# A Nanobody on a DUF4194 Domain-Containing Protein: Reading an Interface Change by Change

The surface covered here combines a greasy patch, built from strands, loops and a helix end, with a charged helical rim. It belongs to a DUF4194 domain-containing protein from Micrococcales, and the binder is a nanobody. Every structure and every outcome below was computed, not measured.

Target sequence: MTASTETSFHHGMEAGPERRPDNTALWDGDTGTLRDASRRALVQLLRGPFLSAERHGHLWAALLNDESEIRSRLADAYLELVVDVESQLAFARNVRVPDTDAPKVMRSHPLTFMDTAMLLHLRQQLLHGDGRERVIVGKDEVADQLQVYRGATDSDPAGFAKRINSSWQKMVTYGILAATSTEDRFEVSAVLSLIFGADEIAAVQAEYRRLAARGTGDAEATAEDVAAHEEEDTA

Starting nanobody: QVQLQESGGGLVQAGGSLRLSCAASGSTSVILSMGWYRQAPGKQREFVAISGLNLLIYAGSVKGRFTISRDNAKNTVYLQMNSLEPEDTAVYYCNVFAGGKSYWGQGTQVTVSA

Co-folded model of the target and the binder:
């Protein structure tokens, strides 16, 4: 930390040196120093779960250009920036500070039964592609295919539809699904193939189908869904 | 090549708790996904919990009782197991997905007595 004497002694006025690029201030009183695109990359990293070239192309470029400044901002919030250039993926994660408890800024996102069933289905769709083409799905199409899980999560159609909609919105919010220019057509992110292996996801999916087929799984979803949905974000 | 070392298994009475740990080493890729599976005698291996990019997935039989967490600085995943039941008796295996490949530990025995 070394500020020049001219910049430190504003005295009563904000010295111009802290405004180095004129376009960094976005509103009256803004003291931020990152340009707009880099601030948006920082926000995406704070929201999580990831930032990728696939989903956030110009934010990814901004991150690479301002990586050290963005890393520094995240570090001030007790977050480590991870950048995987090979996969074109970045994310923030909580740090461990030796000999003290650091605040946990990034939240874990426990998935409900329906969230998991939907995620597994979407990951499975990536397996049906040959890896070279975009994988596109529609909401009604996915909801129809997830009917097999209805017995494991909810006993009535209105509750099931609400869970589908809630899980769908989560997948969009996380960037796992992205709207296309065509109504009701969403692209599945390749990020799922980076985090879930094909053989392992098949085993999880088989267990979920078994639970649904028996109709004996406890209906654990309503309170969990509400708690997971209303869980406070403390970024 | 990723190498995995589990620890924390043992014998505990019903209602008790155990914490499993699994440290991963040797990865040249970022480890995005870590998890736990288990296999009881005479049964197929089943998933227990998976953590990928802070998205947490639990088997229905353990949700509310088990908690997966990670210490990313140590490339270590934990499984906190509370309210253990005899049906939780199994060998617990650590799993890591990195660089397009799945890696497995040798397993740690958990035995829950009635």
């Amino acid at each position: 930390m070394t500020a020049s004497t001219e910049t430190s002694f504003h005295h009563g006025m904000e010295a111009g040196p802290e405004r180095r690029p004129d376009n960094t201030a976005l509103w009256d009183g803004d003291t931020g120093t990152l340009r707009d695109a880099s601030r948006r990359a920082l926000v995406q990293l704070l929201r999580g779960p990831f930032l990728s070239a696939e989903r956030h192309g110009h934010l990814w470029a901004a991150l690479l250009n301002d990586e050290s400044e963005i890393r520094s901002r995240l570090a001030d919030a007790y977050l480590e920036l991870v950048v995987d250039v090979e996969s074109q993926l970045a994310f923030a994660r909580n740090v461990r500070v030796p000999d003290t408890d650091a605040p946990k800024v990034m939240r874990s996102h426990p998935l409900t039964f329906m969230d998991t069933a939907m995620l597994l289905h979407l990951r499975q769709q990536l397996l049906h592609g040959d890896g070279r083409e975009r994988v596109i799905v529609g909401k009604d199409e996915v909801a129809d295919q997830l009917q097999v899980y209805r017995g494991a999560t909810d006993s009535d159609p209105a509750g099931f539809a609400k869970r589908i909609n809630s899980s769908w919105q989560k997948m969009v919010t996380y960037g796992i699904l992205a709207a296309t220019s065509t109504e009701d057509r969403f692209e599945v992110s390749a990020v799922l193939s980076l985090i879930f292996g094909a053989d392992e996801i098949a085993a999880v999916q088989a267990e979920y189908r078994r639970l649904a087929a028996r109709g004996t799984g406890d209906a654990e979803a309503t309170a969990e869904d509400v708690a997971a949905h209303e869980e406070e974000d403390t970024a | 090549q990723v190498q995995l070392q589990e620890s924390g298994g043992g014998l505990v009475q019903a209602g008790g708790s155990l914490r499993l740990s699994c440290a991963a080493s040797g990865s040249t890729s970022v480890i995005l996904s870590m998890g736990w599976y288990r296999q009881a005698p005479g049964k197929q291996r089943e998933f227990v919990a998976i953590s990928g990019l802070n998205l947490l997935i639990y088997a229905g039989s353990v949700k509310g009782r088990f908690t997966i967490s990670r210490d990313n600085a140590k490339n270590t995943v934990y499984l906190q197991m509370n309210s253990l039941e005899p049906e939780d008796t199994a060998v617990y295996y650590c799993n890591v997905f990195a660089g397009g490949k799945s890696y497995w530990g040798q397993g740690t025995q958990v035995t829950v007595s009635a």

Residues are numbered sequentially along each chain. In the starting model, the binder's CDR2 did much of the work. L53 sat on the target's F50, F91 and I195, L55 on H109, L111 and Y174, and I57 on L111, T116 and F196. The backbones of N54 and L56 bonded to the target's 109–111 loop. From CDR1, V30 and L32 reached F91; from CDR3, F97 covered L194 to G197 and S102 hydrogen-bonded to E200.

## Trial 1: L55F and S102Y

For the variant with L55F in CDR2 and S102Y in CDR3, predicted affinity showed a plain gain. F55 kept L55's contacts with the target's H109, L111 and Y174 and added P49. Y102 kept the hydrogen bond to E200, and its side chain also bonded to the backbone of G197, A198 and D199. The larger aromatic side chains probably covered more surface, though the trial cannot divide the credit. Both changes entered the running best.

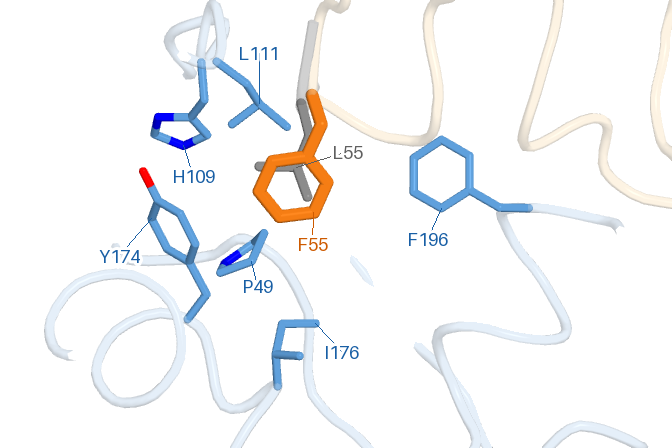
Close-up of L55F, with the old side chain in gray, the new one in orange and the target's P49, H109, L111, Y174, I176 and F196 in blue. These views use one predicted model apiece and draw its polar contacts as dashes; the text goes by what most predictions agree on, which may be fewer bonds.

## Trial 2: G52L

Assuming the binder acquired G52L, its complex with the target was predicted to be far less stable. G52, in CDR2, had only grazed the target's I195 and F196. L52 packed against L194 and I195, but the binder shifted: V30 and L32 lost F91, and S33 lost its hydrogen bond to the backbone of I195. The likely reason is bulk where there was little room. The running best kept G52.

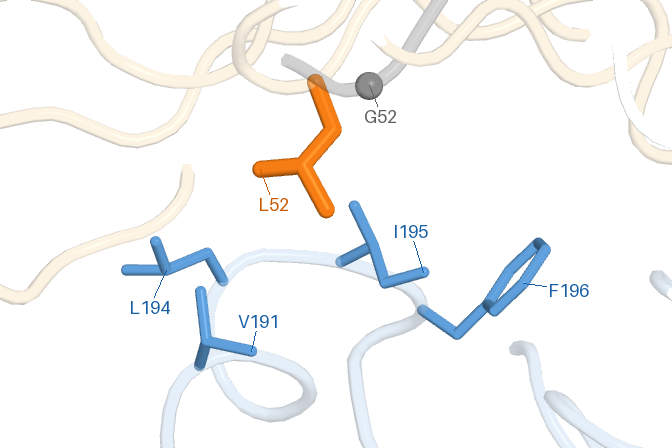
Close-up of G52L beside the target's V191, L194, I195 and F196.

## Trial 3: L53F

For L53F and binding to the target, the predicted direction was downward, by a plain margin. L53, in CDR2, had packed on the target's P49, F50, F91 and I195. F53 held F91 and I195 and gained L89, V191 and L194, but gave up P49 and F50. The pose shifted, and V30 and L32 both lost F91. The larger ring was probably too big for leucine's place. L53 stayed.

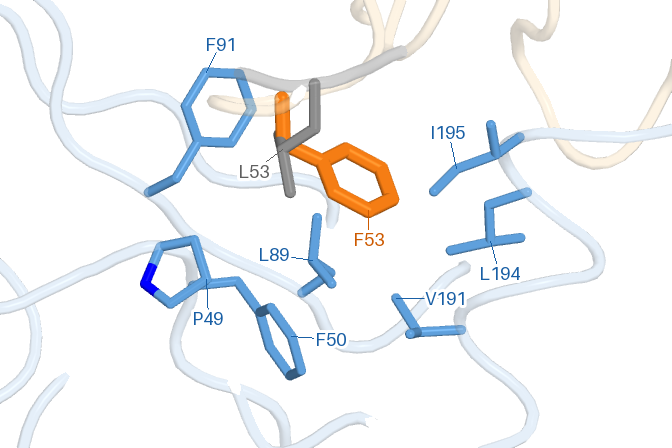
Close-up of L53F beside the target's P49, F50, L89, F91, V191, L194 and I195.

## Trial 4: G52L and K101Q

For the variant with G52L and K101Q, predicted affinity showed a large loss. Residue 101, in CDR3, had no lasting contact with the target before or after. L52 again packed on L194 and I195 and the pose again moved, costing V30 its contact with F91 and S33 its bond to the backbone of I195. Bulk at position 52 is the likelier cause, since the same change had fared as badly alone. Neither change was kept.

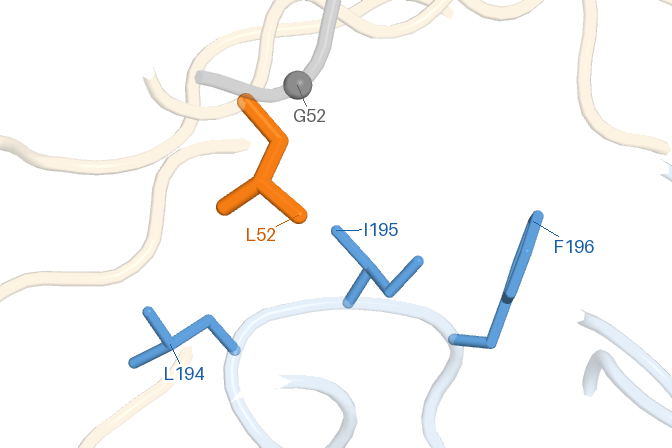
Close-up of G52L, from the variant that also carried K101Q, beside the target's L194, I195 and F196.

## Trial 5: S33D and Y102E

Assuming the binder acquired S33D in CDR1 and Y102E in CDR3, the complex was predicted to be far less stable. S33 had bonded to the backbone of I195, and Y102 had sat among G197, D199 and E200. In the new model the binder took a different pose, with D33 and E102 both forming salt bridges to the target's R209. Acidic side chains probably suited the old site poorly, given D199 and E200 nearby, but the two changes were not separated. The running best was unchanged.

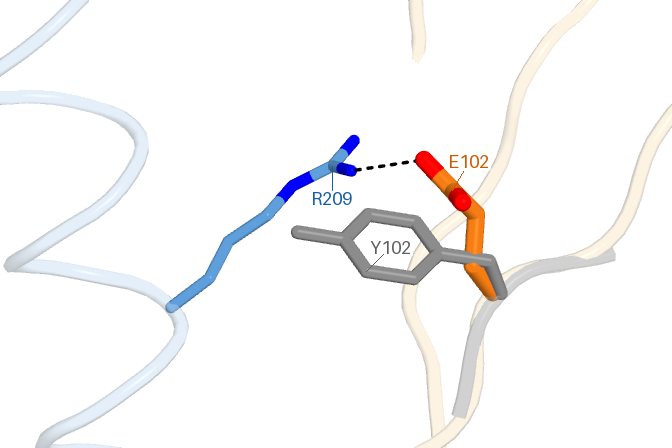
Close-up of Y102E near the target's R209, with the old binder laid onto the new pose.

## Trial 6: L53E and Y58V

For L53E with Y58V, both in CDR2, the predicted direction of binding was steeply downward. L53 had packed on P49, F50, F91 and I195, while Y58 had no lasting contact with the target. The model offered no placement reliable enough to read new contacts from. A charge set among greasy residues is a plausible cause, but this pair cannot prove it. Neither change was carried forward.

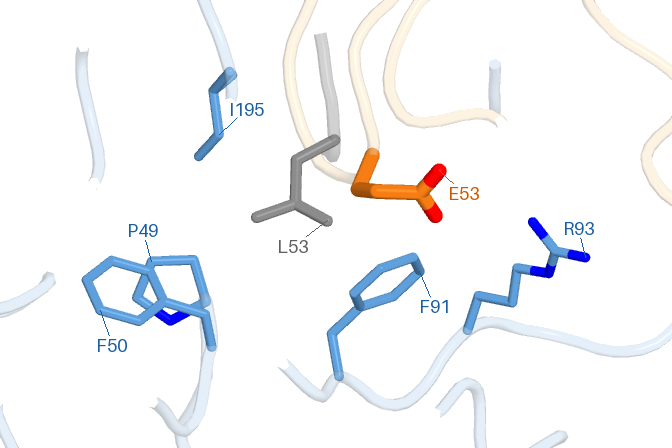
Close-up of L53E beside the target's P49, F50, F91, R93 and I195.

## Trial 7: L53R and N95D

For the variant with L53R and N95D, predicted affinity showed a large loss. L53 was the greasy CDR2 contact just described; N95, in CDR3, had only brushed the target's E200. Again no trustworthy pose emerged. R53 would bring a positive charge to a nonpolar patch, and D95 a negative one close to an acid. Either could have hurt, and the trial does not say which did. L53 and N95 remained.

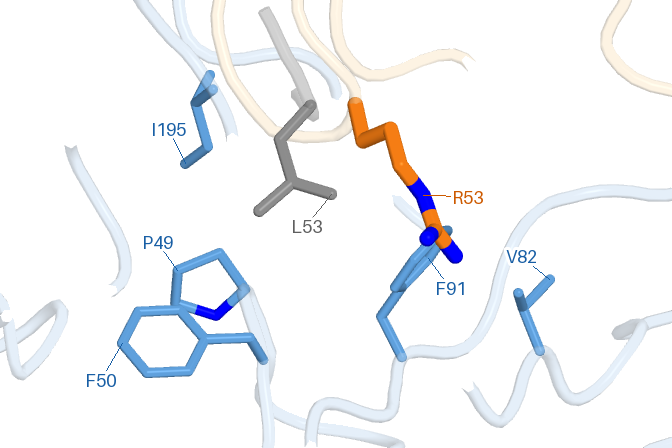
Close-up of L53R, the variant laid onto the earlier design's pose, beside the target's P49, F50, V82, F91 and I195.

## Trial 8: I57Y

Assuming the binder acquired I57Y, the complex was predicted to be far less stable. I57, in CDR2, had packed on the target's L111, T116 and F196. Y57 kept L111 and F196 and touched L119 and I195, but lost T116. The pose shifted, V30 came away from F91, and S33 lost its bond to the backbone of I195. Tyrosine was probably too large for this spot. I57 stayed.

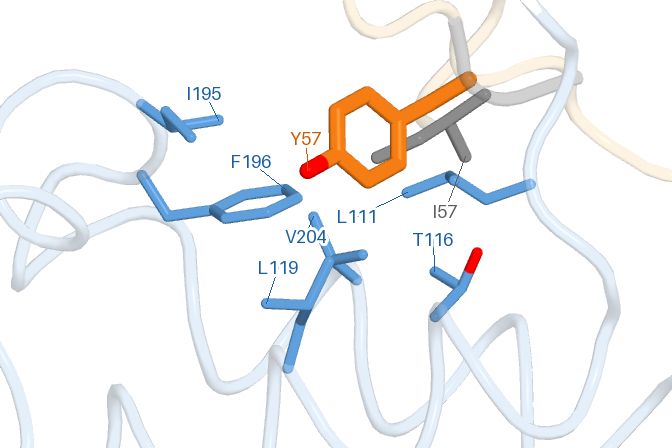
Close-up of I57Y beside the target's L111, T116, L119, I195, F196 and V204.

## Trial 9: L53D

For L53D and binding to the target, the predicted direction was steeply downward. This change stood alone, replacing the leucine that packed on P49, F50, F91 and I195. No dependable pose resulted, so there were no new contacts to compare. The simplest inference is that a short, charged side chain cannot replace a greasy one against these residues. The running best kept L53.

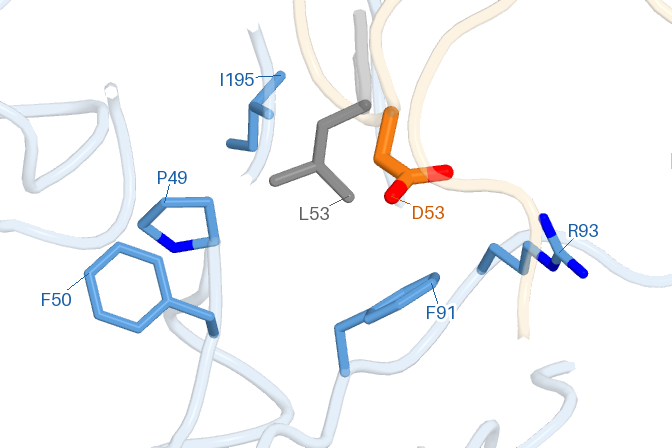
Close-up of L53D beside the target's P49, F50, F91, R93 and I195.

## Trial 10: I57L and A59R

For the variant with I57L and A59R, both in CDR2, predicted affinity showed a large loss. L57 kept all of I57's contacts: L111, T116 and F196. A59 had scarcely met the target's E207; R59 formed a salt bridge with it, but also lay close to R210, another positive charge. Elsewhere, F47 lost A203, L53 lost P49, and the backbone of G60 lost its bond to E207. The repulsion from R210 may have contributed, but the contacts do not fully explain so large a loss. Neither change was kept.

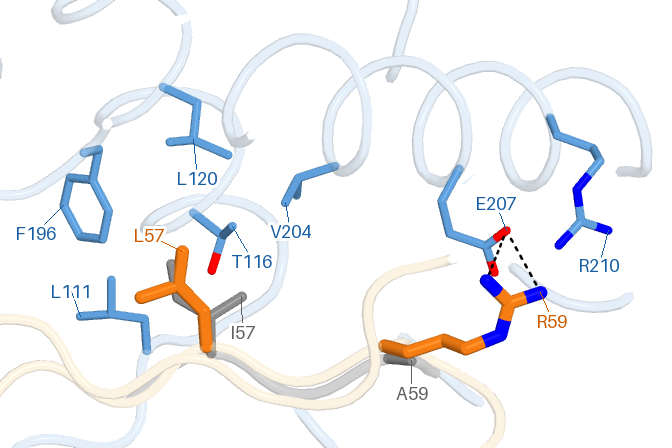
Close-up of I57L and A59R beside the target's L111, T116, L120, F196, V204, E207 and R210.

## Trial 11: N54D and F55L

Assuming the binder acquired N54D and F55L, the complex was predicted to be less stable, by a plain margin. D54 preserved the backbone-to-backbone bonding with the target's H109. L55 still packed on H109, L111 and Y174 but lost P49, which L53 lost too. The smaller, non-aromatic side chain probably covered less surface, although a part played by D54 cannot be excluded. N54 and F55 stayed.

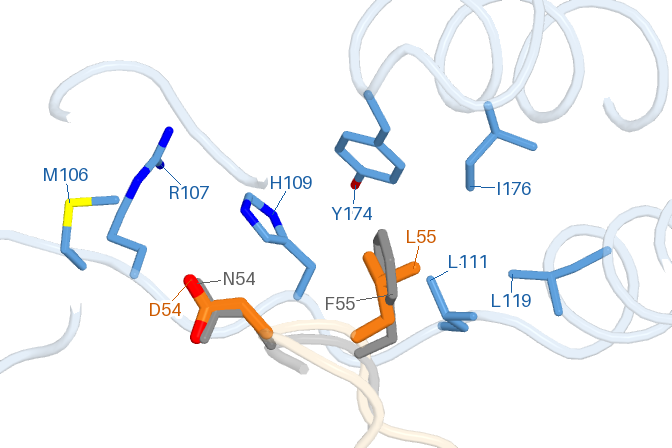
Close-up of F55L and N54D beside the target's M106, R107, H109, L111, L119, Y174 and I176.

## Trial 12: L56E

For L56E and binding to the target, the predicted direction was steeply downward. L56, in CDR2, had packed on S108, H109 and P110 while its backbone bonded to that of H109 and L111. E56 kept only the contact with S108. Swapping a greasy side chain for a charged one probably cost the loop its hold. The running best kept L56.

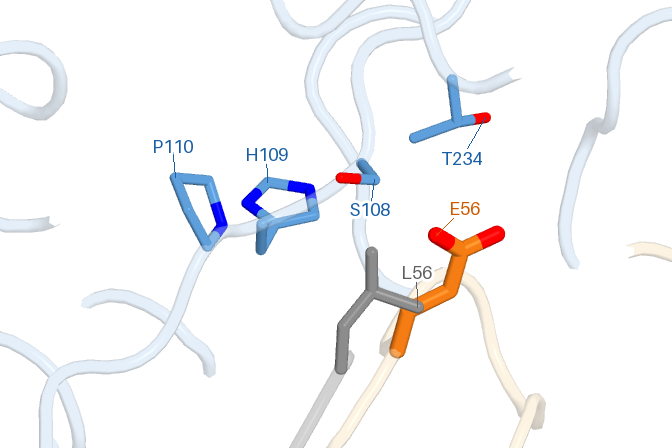
Close-up of L56E beside the target's S108, H109, P110 and T234.

## Trial 13: L53A

For the L53A variant, predicted affinity showed a large loss. Where L53 had covered P49, F50, F91 and I195, A53 touched only I195. N54 picked up P49, but V30 lost V82 and F91. Alanine is nonpolar yet small, so it was probably too short to fill the space. L53 remained.

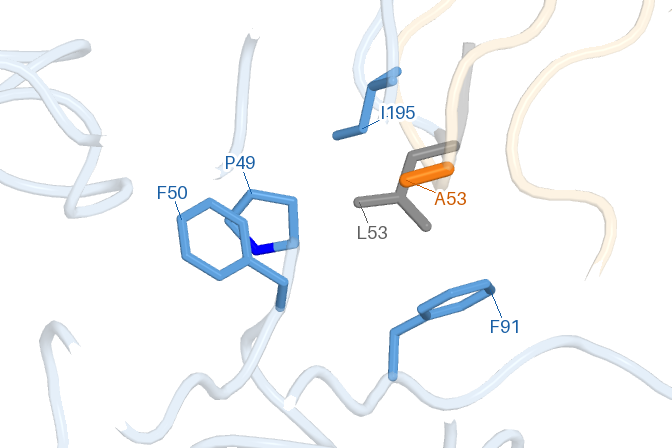
Close-up of L53A beside the target's P49, F50, F91 and I195.

## Trial 14: N54K

Assuming the binder acquired N54K, the complex was predicted to be about as stable as before. K54 kept the backbone bonding with H109, packed on P49 and H109, and added a side-chain hydrogen bond to the backbone of A92. These extra contacts brought no predicted benefit, and the contacts do not show why. The running best kept N54.

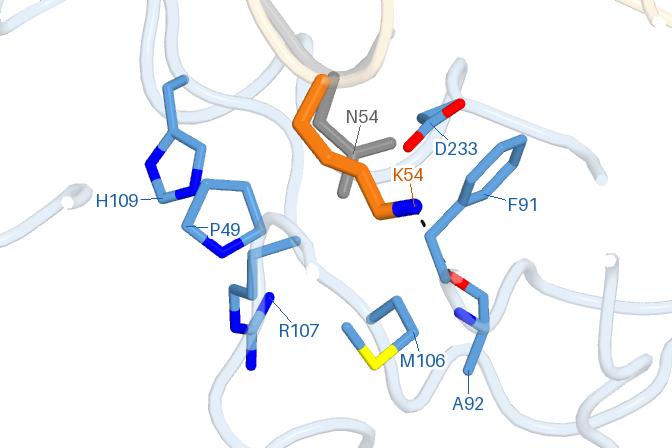
Close-up of N54K beside the target's P49, F91, A92, M106, R107, H109 and D233.

## Trial 15: Y102Q

For Y102Q and binding to the target, the predicted direction was upward, by a plain margin. Q102 kept Y102's packing on D199 and hydrogen bond to E200, but gave up the bonds to the backbone of G197, A198 and D199. Elsewhere, S33 bonded to E200, Y37 packed on A203, and K63 exchanged its bond to the backbone of L111 for a salt bridge with D225. A compact, neutral polar side chain may suit this acidic edge, though a count of contacts at 102 alone would not have suggested a gain. Q102 joined the running best.

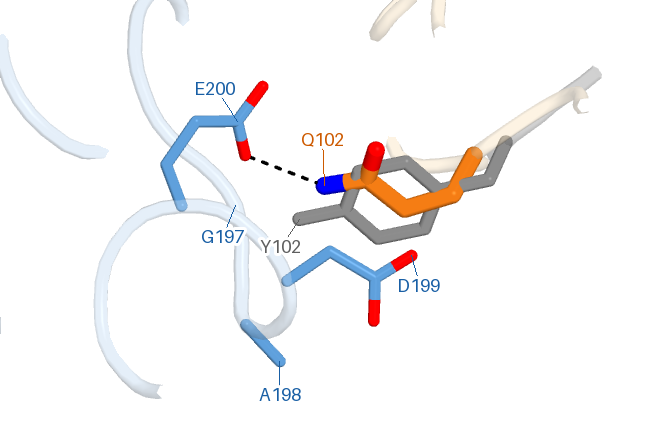
Close-up of Y102Q beside the target's G197, A198, D199 and E200.

## The final design

The best design overall was the one from trial 15. It differs from the start by L55F and S102Q, and its predicted binding was far better than the starting nanobody's.

Final nanobody: QVQLQESGGGLVQAGGSLRLSCAASGSTSVILSMGWYRQAPGKQREFVAISGLNFLIYAGSVKGRFTISRDNAKNTVYLQMNSLEPEDTAVYYCNVFAGGKQYWGQGTQVTVSA

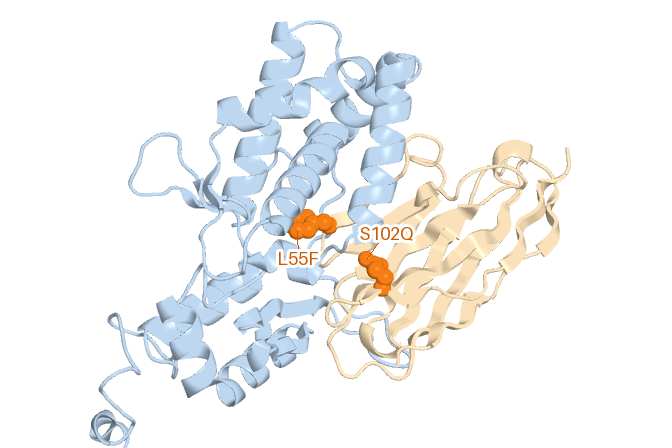
The whole final complex, with the target in pale blue, the binder in pale orange and the side chains that differ from the start as orange spheres.

## What this target wants from a binder

The predictions favor a greasy CDR2 fitted closely to the target. Position 53 carries the most evidence: leucine suits P49, F50, F91 and I195, while phenylalanine, alanine and aspartate each fared worse alone, and glutamate and arginine did so in pairs. Position 57 favors isoleucine over tyrosine; leucine there remains unsettled, having been tried only with A59R. Position 56 favors leucine over glutamate beside the 108–111 loop. Position 55 appears to favor phenylalanine, which reaches P49 as well as H109, L111 and Y174, but it was never tested apart from other changes. Position 52 is best left as glycine, and position 54 tolerates asparagine or lysine.

At the acidic edge formed by D199 and E200, the predictions favor a neutral polar residue at 102, with glutamine ahead of tyrosine. Acids at 33 and 102 together went with a lost pose. What to avoid, then, is charge in the greasy patch, bulk at 52, and any swap at 53 that is too large or too small. New contacts are no guarantee: several variants gained some and were still predicted to bind less well.